# Substitutions in a minibinder against a glyoxalase family protein

The starting design was a helical minibinder of 76 residues, set against the strands and adjoining loops of a glyoxalase/bleomycin resistance protein/dioxygenase from Gammaproteobacteria. All structures and binding effects described here were computed, not measured.

Target sequence: MTSQVSTIKQIAITVSDVDKALAFYRDILGLDFLFSAGPNLAFLNADGIRIMLSTPQGAGAVGANSILYFNVKDIETVYREFVEQGAKSEREPQLAANMEDHDLWTGFLRDPDDNLVGLMEEKARG

Starting binder sequence: SEEELLKEIKKLIPEAKEALREKEKAIKGDPEYYKKNPAFKAAAETFKELLKGRAGITKLEQIIAFLKVAIKIIRQ

Binder helices 3 and 4 gathered around target F35, contacting it through A42, A43, F66, V69 and I73. Nearby, binder P38 rested on target L34, and binder E45 formed a salt bridge with target R50. In the loop between those helices, binder I57 lay against target L41, while binder T58 and K59 hydrogen bonded to target Q57, as did Q62 from helix 4.

Each variant was made from the best design at that point, called the baseline, and compared with it. All substitutions were in the binder.

## A42Y and K59Y

Binder A42 sat against target F35 and R50, while binder K59 lay along target Q57 and hydrogen bonded to it through the backbone. With tyrosine at both positions, the variant was far inferior by the score. It could not be placed reliably on the target. An aromatic ring may have been too large for the alanine's space, although the loop substitution could also have contributed.

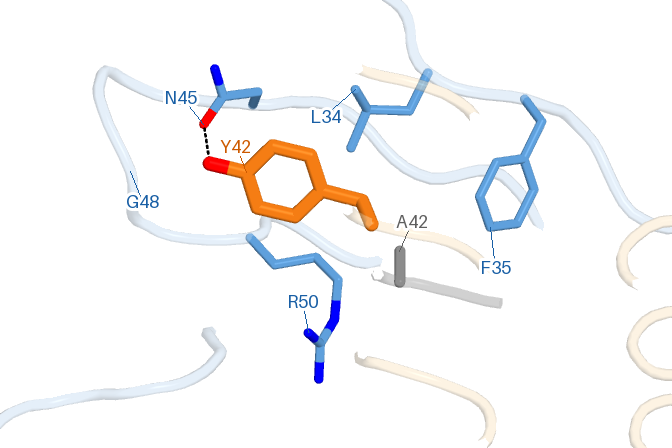
A42Y is shown with the old side chain in gray, the new one in orange, and target residues including L34, F35 and R50 in blue. Here and below, any dashes link polar atoms that lie close in one sampled model; some don't hold up in repeat predictions, and the text doesn't count them.

## E49Q and V69L

E49Q removed a charge that only grazed target R50, and V69L lengthened a side chain resting on target F35 and A37. The pair was expected to reduce affinity greatly, and no dependable binding geometry emerged. Crowding at position 69 and weaker attraction to the arginine were both plausible causes.

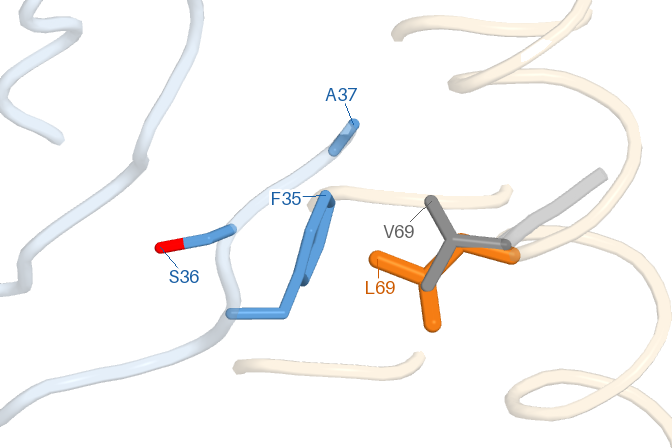
V69L is shown beside target F35, S36 and A37.

## A42Y and E45D

Tyrosine again replaced the alanine next to target F35 and R50, this time with a shortening of binder E45, the salt bridge partner of that arginine. The result was inferior by the score, and its placement was uncertain. A second loss involving A42Y cast suspicion on the tyrosine, but aspartate might also have struggled to reach target R50.

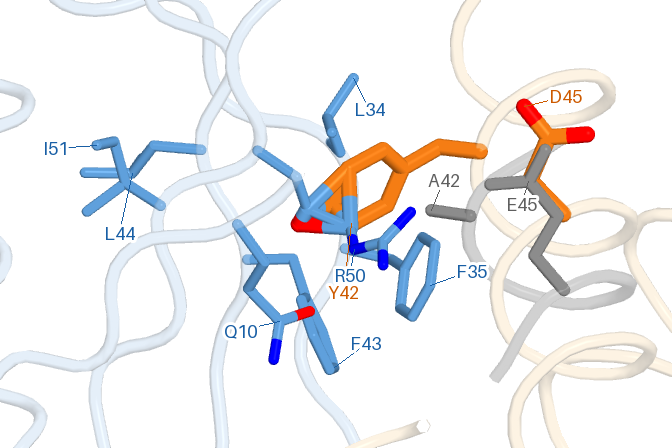
A42Y and E45D are shown with target residues including L34, F35, F43 and R50.

## T46V and V69A

Binder T46 made only glancing contact with target F43 and R50, and binder V69 touched target F35 and A37. When they became valine and alanine, respectively, the modelled interface improved greatly, and this variant became the baseline.

Binder V46 now settled against target F43 and R50, while binder A69 kept only the contact with target A37. Binder A42 also took over from P38 against target L34. Exchanging threonine's hydroxyl for a methyl probably suited the aromatic surface, and the smaller alanine may have let helix 4 sit more comfortably. The gain could not be assigned to either substitution alone.

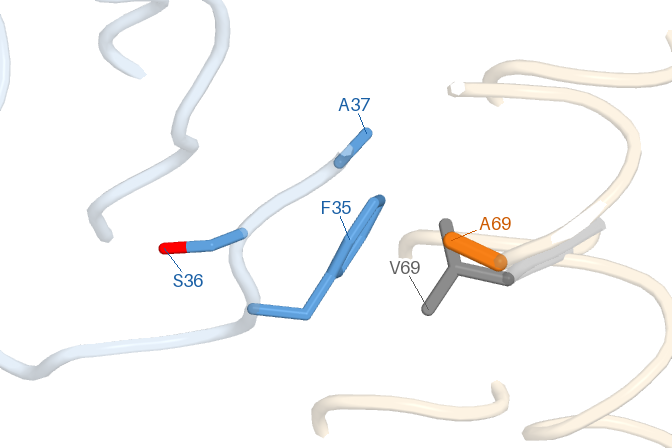
V69A is shown facing target F35, S36 and A37.

## G56V

Valine replaced binder G56, a loop residue that brushed target M52 and Q57. The modelled interface deteriorated sharply.

The valine did contact target M52, and binder K59 gained a hydrogen bond to the backbone of target P56, while binder A42 left target F35. These shifts did not readily explain so large a loss. Glycine allows backbone angles that are costly for valine, so strain in the loop was one possibility.

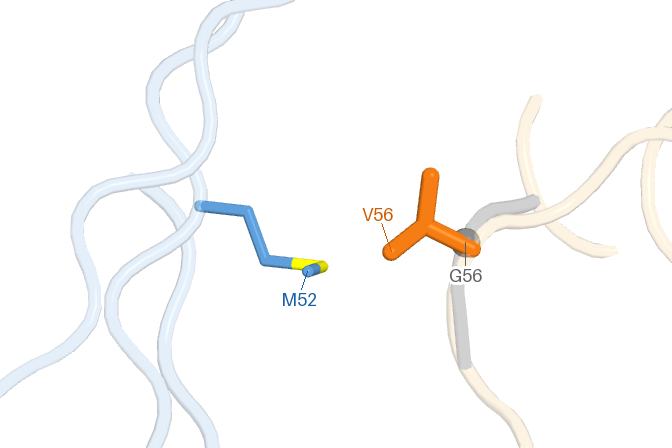
G56V is shown next to target M52.

## G56D and Q62E

Acids replaced the same glycine and binder Q62, which lay against target N40 and hydrogen bonded to target T55 and Q57. Together they were expected to reduce affinity.

Binder D56 made little contact. Binder E62 hydrogen bonded to target N40 but lost the glutamine's bonds, and binder A42 slipped off target L34 and F35. The cost could have come from losing the glycine, from the rearranged polar contacts, or from both.

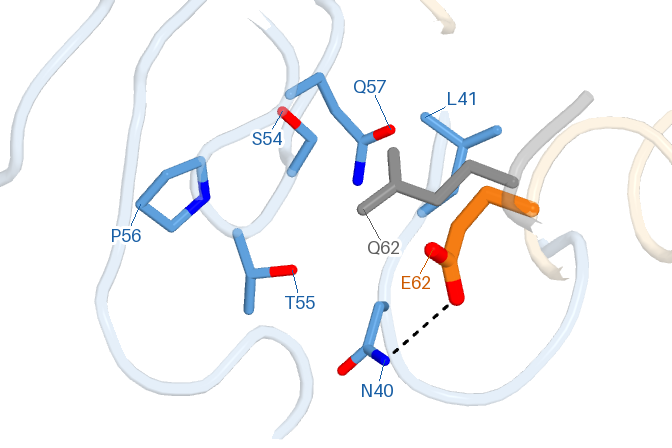
Q62E is shown among target N40, L41, T55 and Q57.

## A39L and A42I

Two alanines in helix 3 were enlarged: A39, at the fringe of target L34 and F35, and A42, which rested on both. By the score, the variant was inferior to the baseline.

Binder L39 hardly reached target L34, and binder I42 kept that leucine but lost target F35. The extra bulk brought no extra packing. As with the tyrosine variants, this suggested limited room at position 42 without isolating the effect.

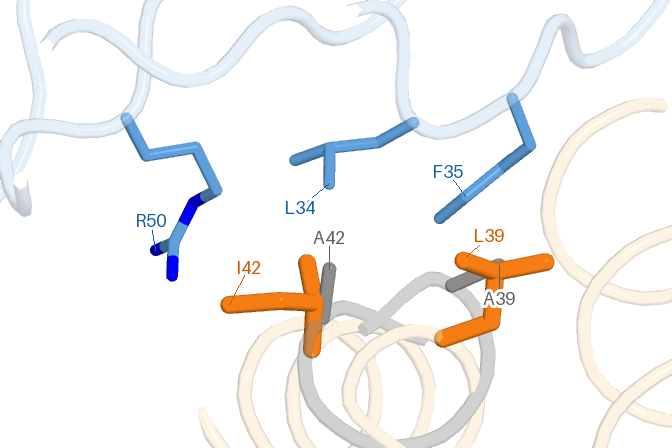
A42I and A39L are shown with target L34, F35 and R50.

## Q62D

Binder Q62, with its contacts to target N40, T55 and Q57, was changed on its own to aspartate. This substitution was expected to enhance affinity and was carried forward with T46V and V69A.

Binder D62 hydrogen bonded to target N40 and Q57 and fitted against target N40 and L41. The neighboring loop adjusted: binder T58 moved a hydrogen bond from the backbone of target Q57 to that of target G58, and binder K59 gained one to the backbone of target P56. Binder P38 returned to target L34, while binder A42 lost its hydrophobic contacts. A short acceptor probably matched the spacing of the target's two amide side chains better than glutamine had.

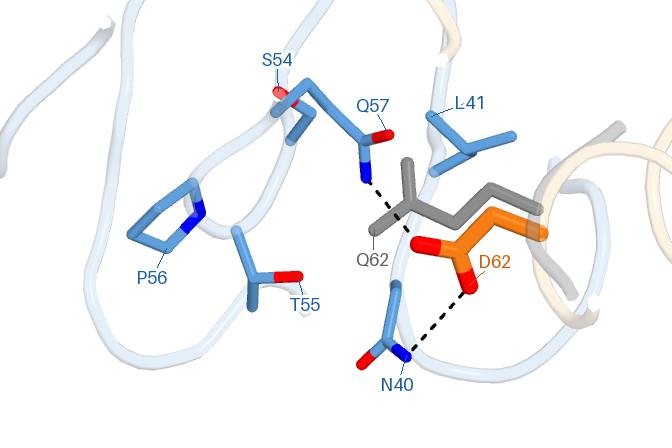
Q62D is shown with target N40, L41 and the stretch from S54 to Q57.

## A39V

Binder A39, still only skimming target L34 and F35, became valine. Predicted affinity was essentially unchanged, so the baseline stayed. The valine engaged both residues and binder F66 reached target A37, but binder P38 lost target L34. The new packing may simply have replaced the old.

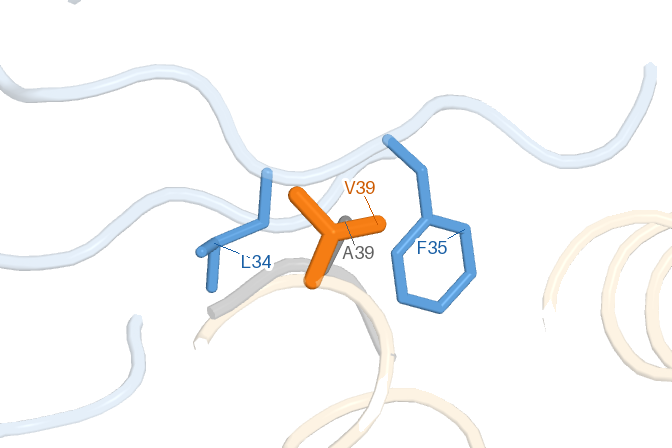
A39V is shown beside target L34 and F35.

## P38Y

Tyrosine replaced the helix 3 proline that leaned on target L34. The variant was about level by the score and was not kept.

The ring retained target L34 and extended to target N45 and G48, and binder A42 and F66 added contacts too. However, binder K41 came near the similarly charged target K9, and binder D62 lost contact with target L41. Those costs may have cancelled the benefit of a wider footprint.

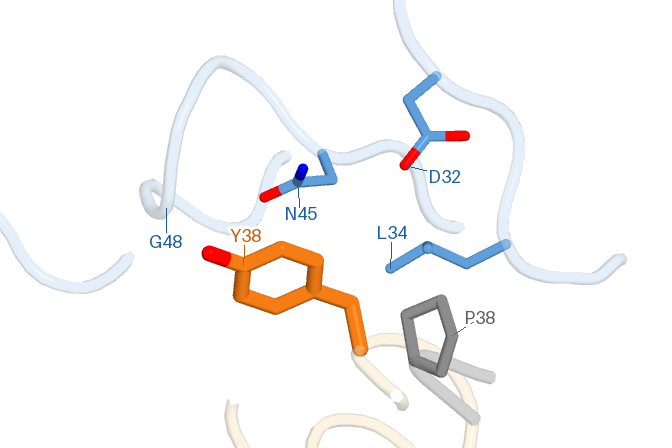
P38Y is shown with target D32, L34, N45 and G48.

## G56M and T58N

Both substitutions fell in the binder loop, where G56 lightly touched target M52 and Q57, and binder T58 hydrogen bonded to target Q57 and G58. A large reduction in affinity was expected.

The methionine found only marginal contacts. Binder N58 bonded to target Q57 but not G58, and binder D62 came away from target L41. The loss was consistent with a need for glycine at position 56, though the asparagine may have shared the blame.

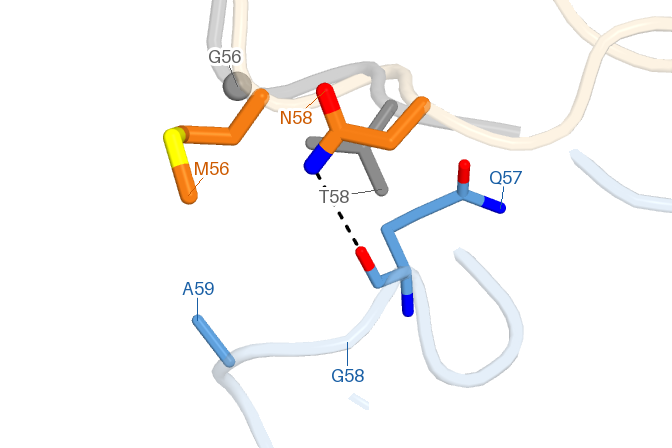
T58N and G56M are shown near target Q57, G58 and A59.

## A39I and E49F

Isoleucine replaced binder A39 at the edge of target L34 and F35, and phenylalanine replaced binder E49, which in this baseline formed a salt bridge with target R50. The modelled interface deteriorated.

Binder I39 took the place of P38 against target L34, while binder F49 scarcely met the arginine. Since a similar exchange had been neutral in A39V, the missing salt bridge was the likelier cause.

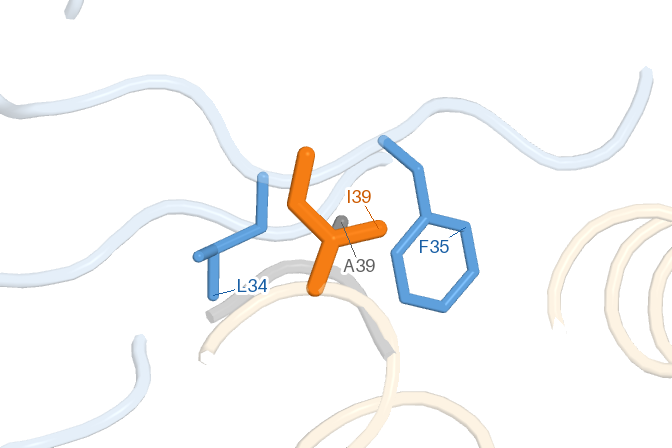
A39I is shown next to target L34 and F35.

## I57V and D62S

This variant trimmed two binder side chains touching target L41: I57 in the loop, and D62, which also hydrogen bonded to target N40 and Q57. It was far inferior by the score.

Both smaller residues still reached target L41, and the serine kept a bond to target Q57, but its contact with target N40 was gone. Binder T58 also switched back from the backbone of target G58 to that of Q57. Serine probably could not span the site as a carboxylate did, although the shorter valine may have cost something too.

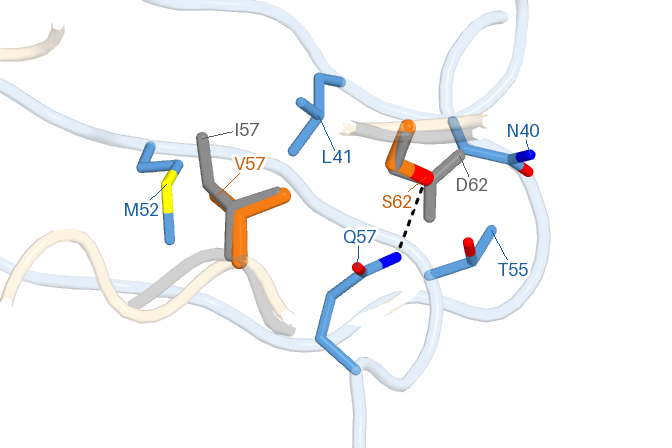
D62S and I57V are shown with target N40, L41, M52, T55 and Q57.

## A39M

A long, flexible methionine replaced binder A39 on the margin of target L34 and F35. The modelled interface was neither better nor worse to any real degree, and alanine was retained. Like valine, methionine contacted both residues while binder P38 lost its hold on target L34, again suggesting an even trade.

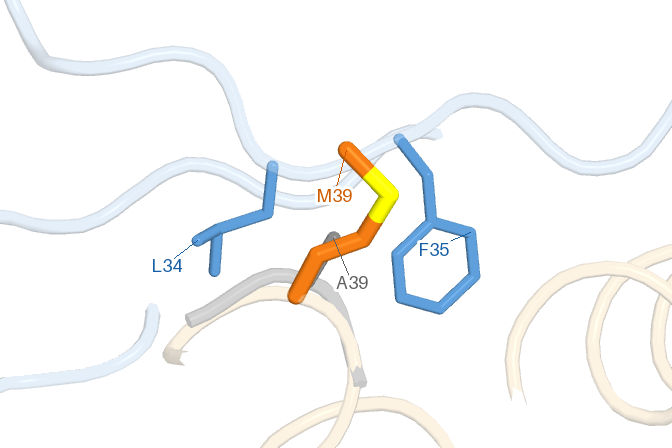
A39M is shown alongside target L34 and F35.

## K28G and V46I

Binder K28 lay in a loop with no persistent target contact, whereas binder V46 sat against target F43 and R50. With glycine and isoleucine in their places, the variant was superior by the score and became the baseline.

Binder I46 kept the valine's contacts and also reached target F35, while binder G28 stayed clear of the target. Better filling of the space by the two phenylalanines was the natural explanation, but an indirect effect of the glycine could not be excluded.

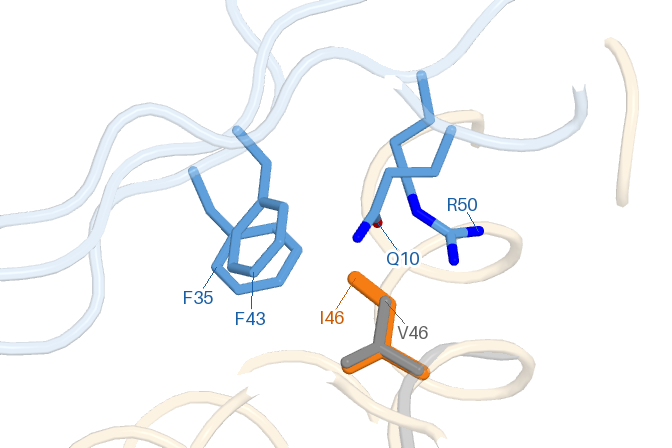
V46I is shown with target Q10, F35, F43 and R50.

## E24L

Binder E24, in helix 1, had no lasting contact with the target. Changing it to leucine left expected affinity about the same, and the substitution was not adopted. The leucine found no partner either, which probably explained why the change in charge mattered so little.

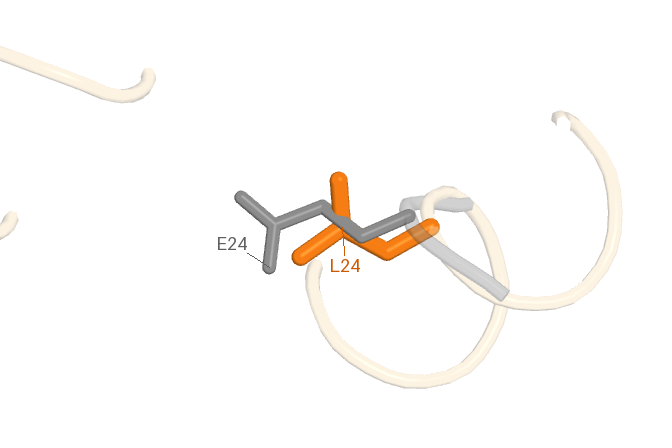
E24L is shown with no target residue close enough to draw.

## K11E and R21K

A charge reversal and a conservative exchange were made at two other helix 1 positions outside the interface. By the score, the variant was comparable to the baseline, which stayed in place. Neither new side chain engaged the target, suggesting that these positions had little influence on predicted binding.

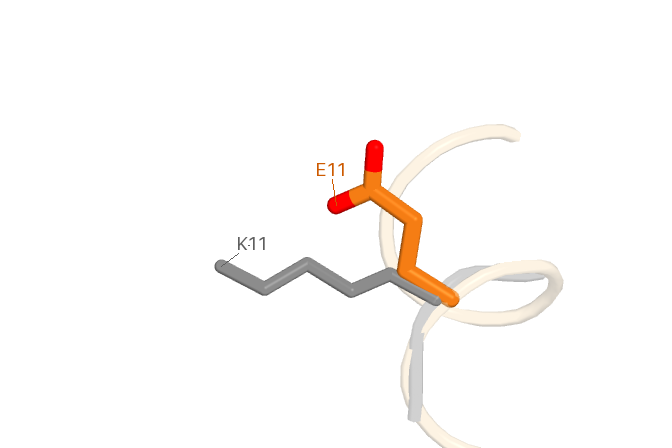
K11E is shown without target residues, as none lay nearby.

## I46T and D62L

Threonine replaced binder I46 against target F35, F43 and R50, and leucine replaced binder D62 amid target N40, L41 and Q57. The pair was expected to reduce affinity severely.

No trustworthy arrangement of the complex was found, so new contacts could not be read. A hydroxyl had returned to a largely hydrophobic site, and a side chain unable to hydrogen bond had entered a polar one. Either mismatch could have been responsible.

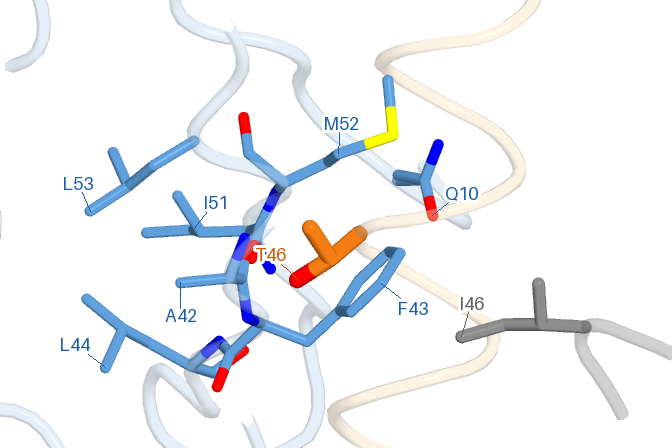
I46T is shown with the variant laid onto the earlier design's pose, near target residues including Q10, F43 and M52.

## A69L

Binder A69, which rested on target A37, was enlarged to leucine with no other change. The modelled interface deteriorated.

The leucine touched target F35 as well as A37, and binder F66 also reached target A37, but binder I46 lost target F35. Bulk on helix 4 appeared to compete with helix 3 for that ring, in keeping with the earlier paired results for V69L and V69A.

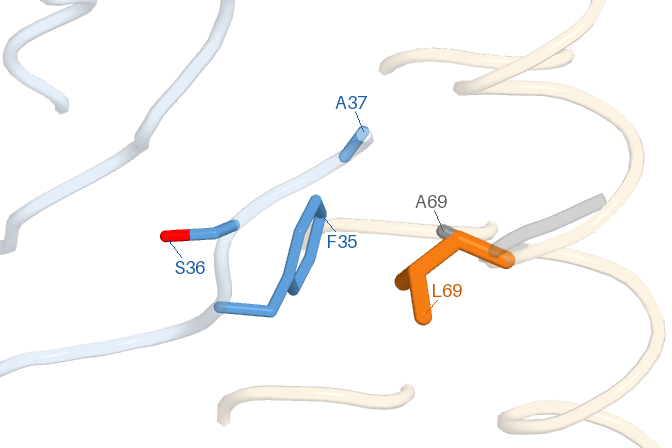
A69L is shown against target F35, S36 and A37.

## The resulting design

The best design was the baseline established by K28G and V46I. Relative to the start it carried K28G, T46I, Q62D and V69A. It was far superior by the score, and its interface was predicted with confidence.

Final binder sequence: SEEELLKEIKKLIPEAKEALREKEKAIGGDPEYYKKNPAFKAAAEIFKELLKGRAGITKLEDIIAFLKAAIKIIRQ

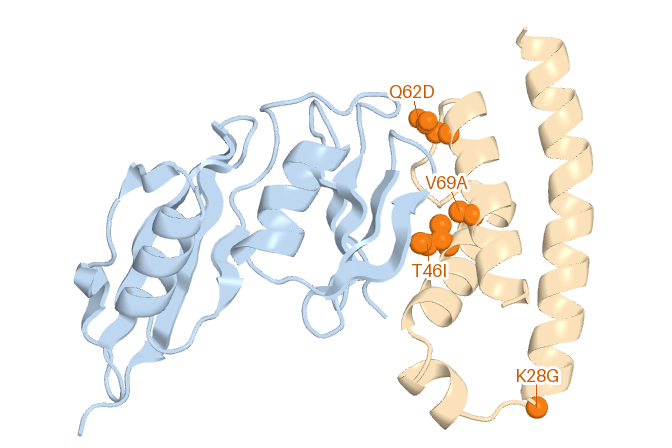
The whole final complex is shown with the target in pale blue, the binder in pale orange, and the side chains that differ from the start as orange spheres.

## What this target wanted from a binder

The predictions favored a closely fitted hydrophobic patch around target F35 and F43, made by binder A43, I46, F66 and I73. The best designs combined a branched, nonpolar residue at position 46 with a small alanine at position 69, opposite target A37. Beside this patch, binder glutamates at 45 and 49 paired with target R50. Variants that altered either fared worse, though each carried a second substitution.

At the polar end of the site, the predictions favored aspartate at binder position 62 to link target N40 and Q57. They also favored leaving the binder loop intact, with glycine at 56, isoleucine at 57 against target L41, and T58 and K59 hydrogen bonding to the target loop from P56 to G58.

The changes to avoid, on this evidence, were replacing binder G56, putting leucine at 69, and probably enlarging A42 or giving up the aspartate at 62. Extra hydrophobic contact at binder positions 38 and 39 brought no predicted gain, and neither did the substitutions tried in helix 1.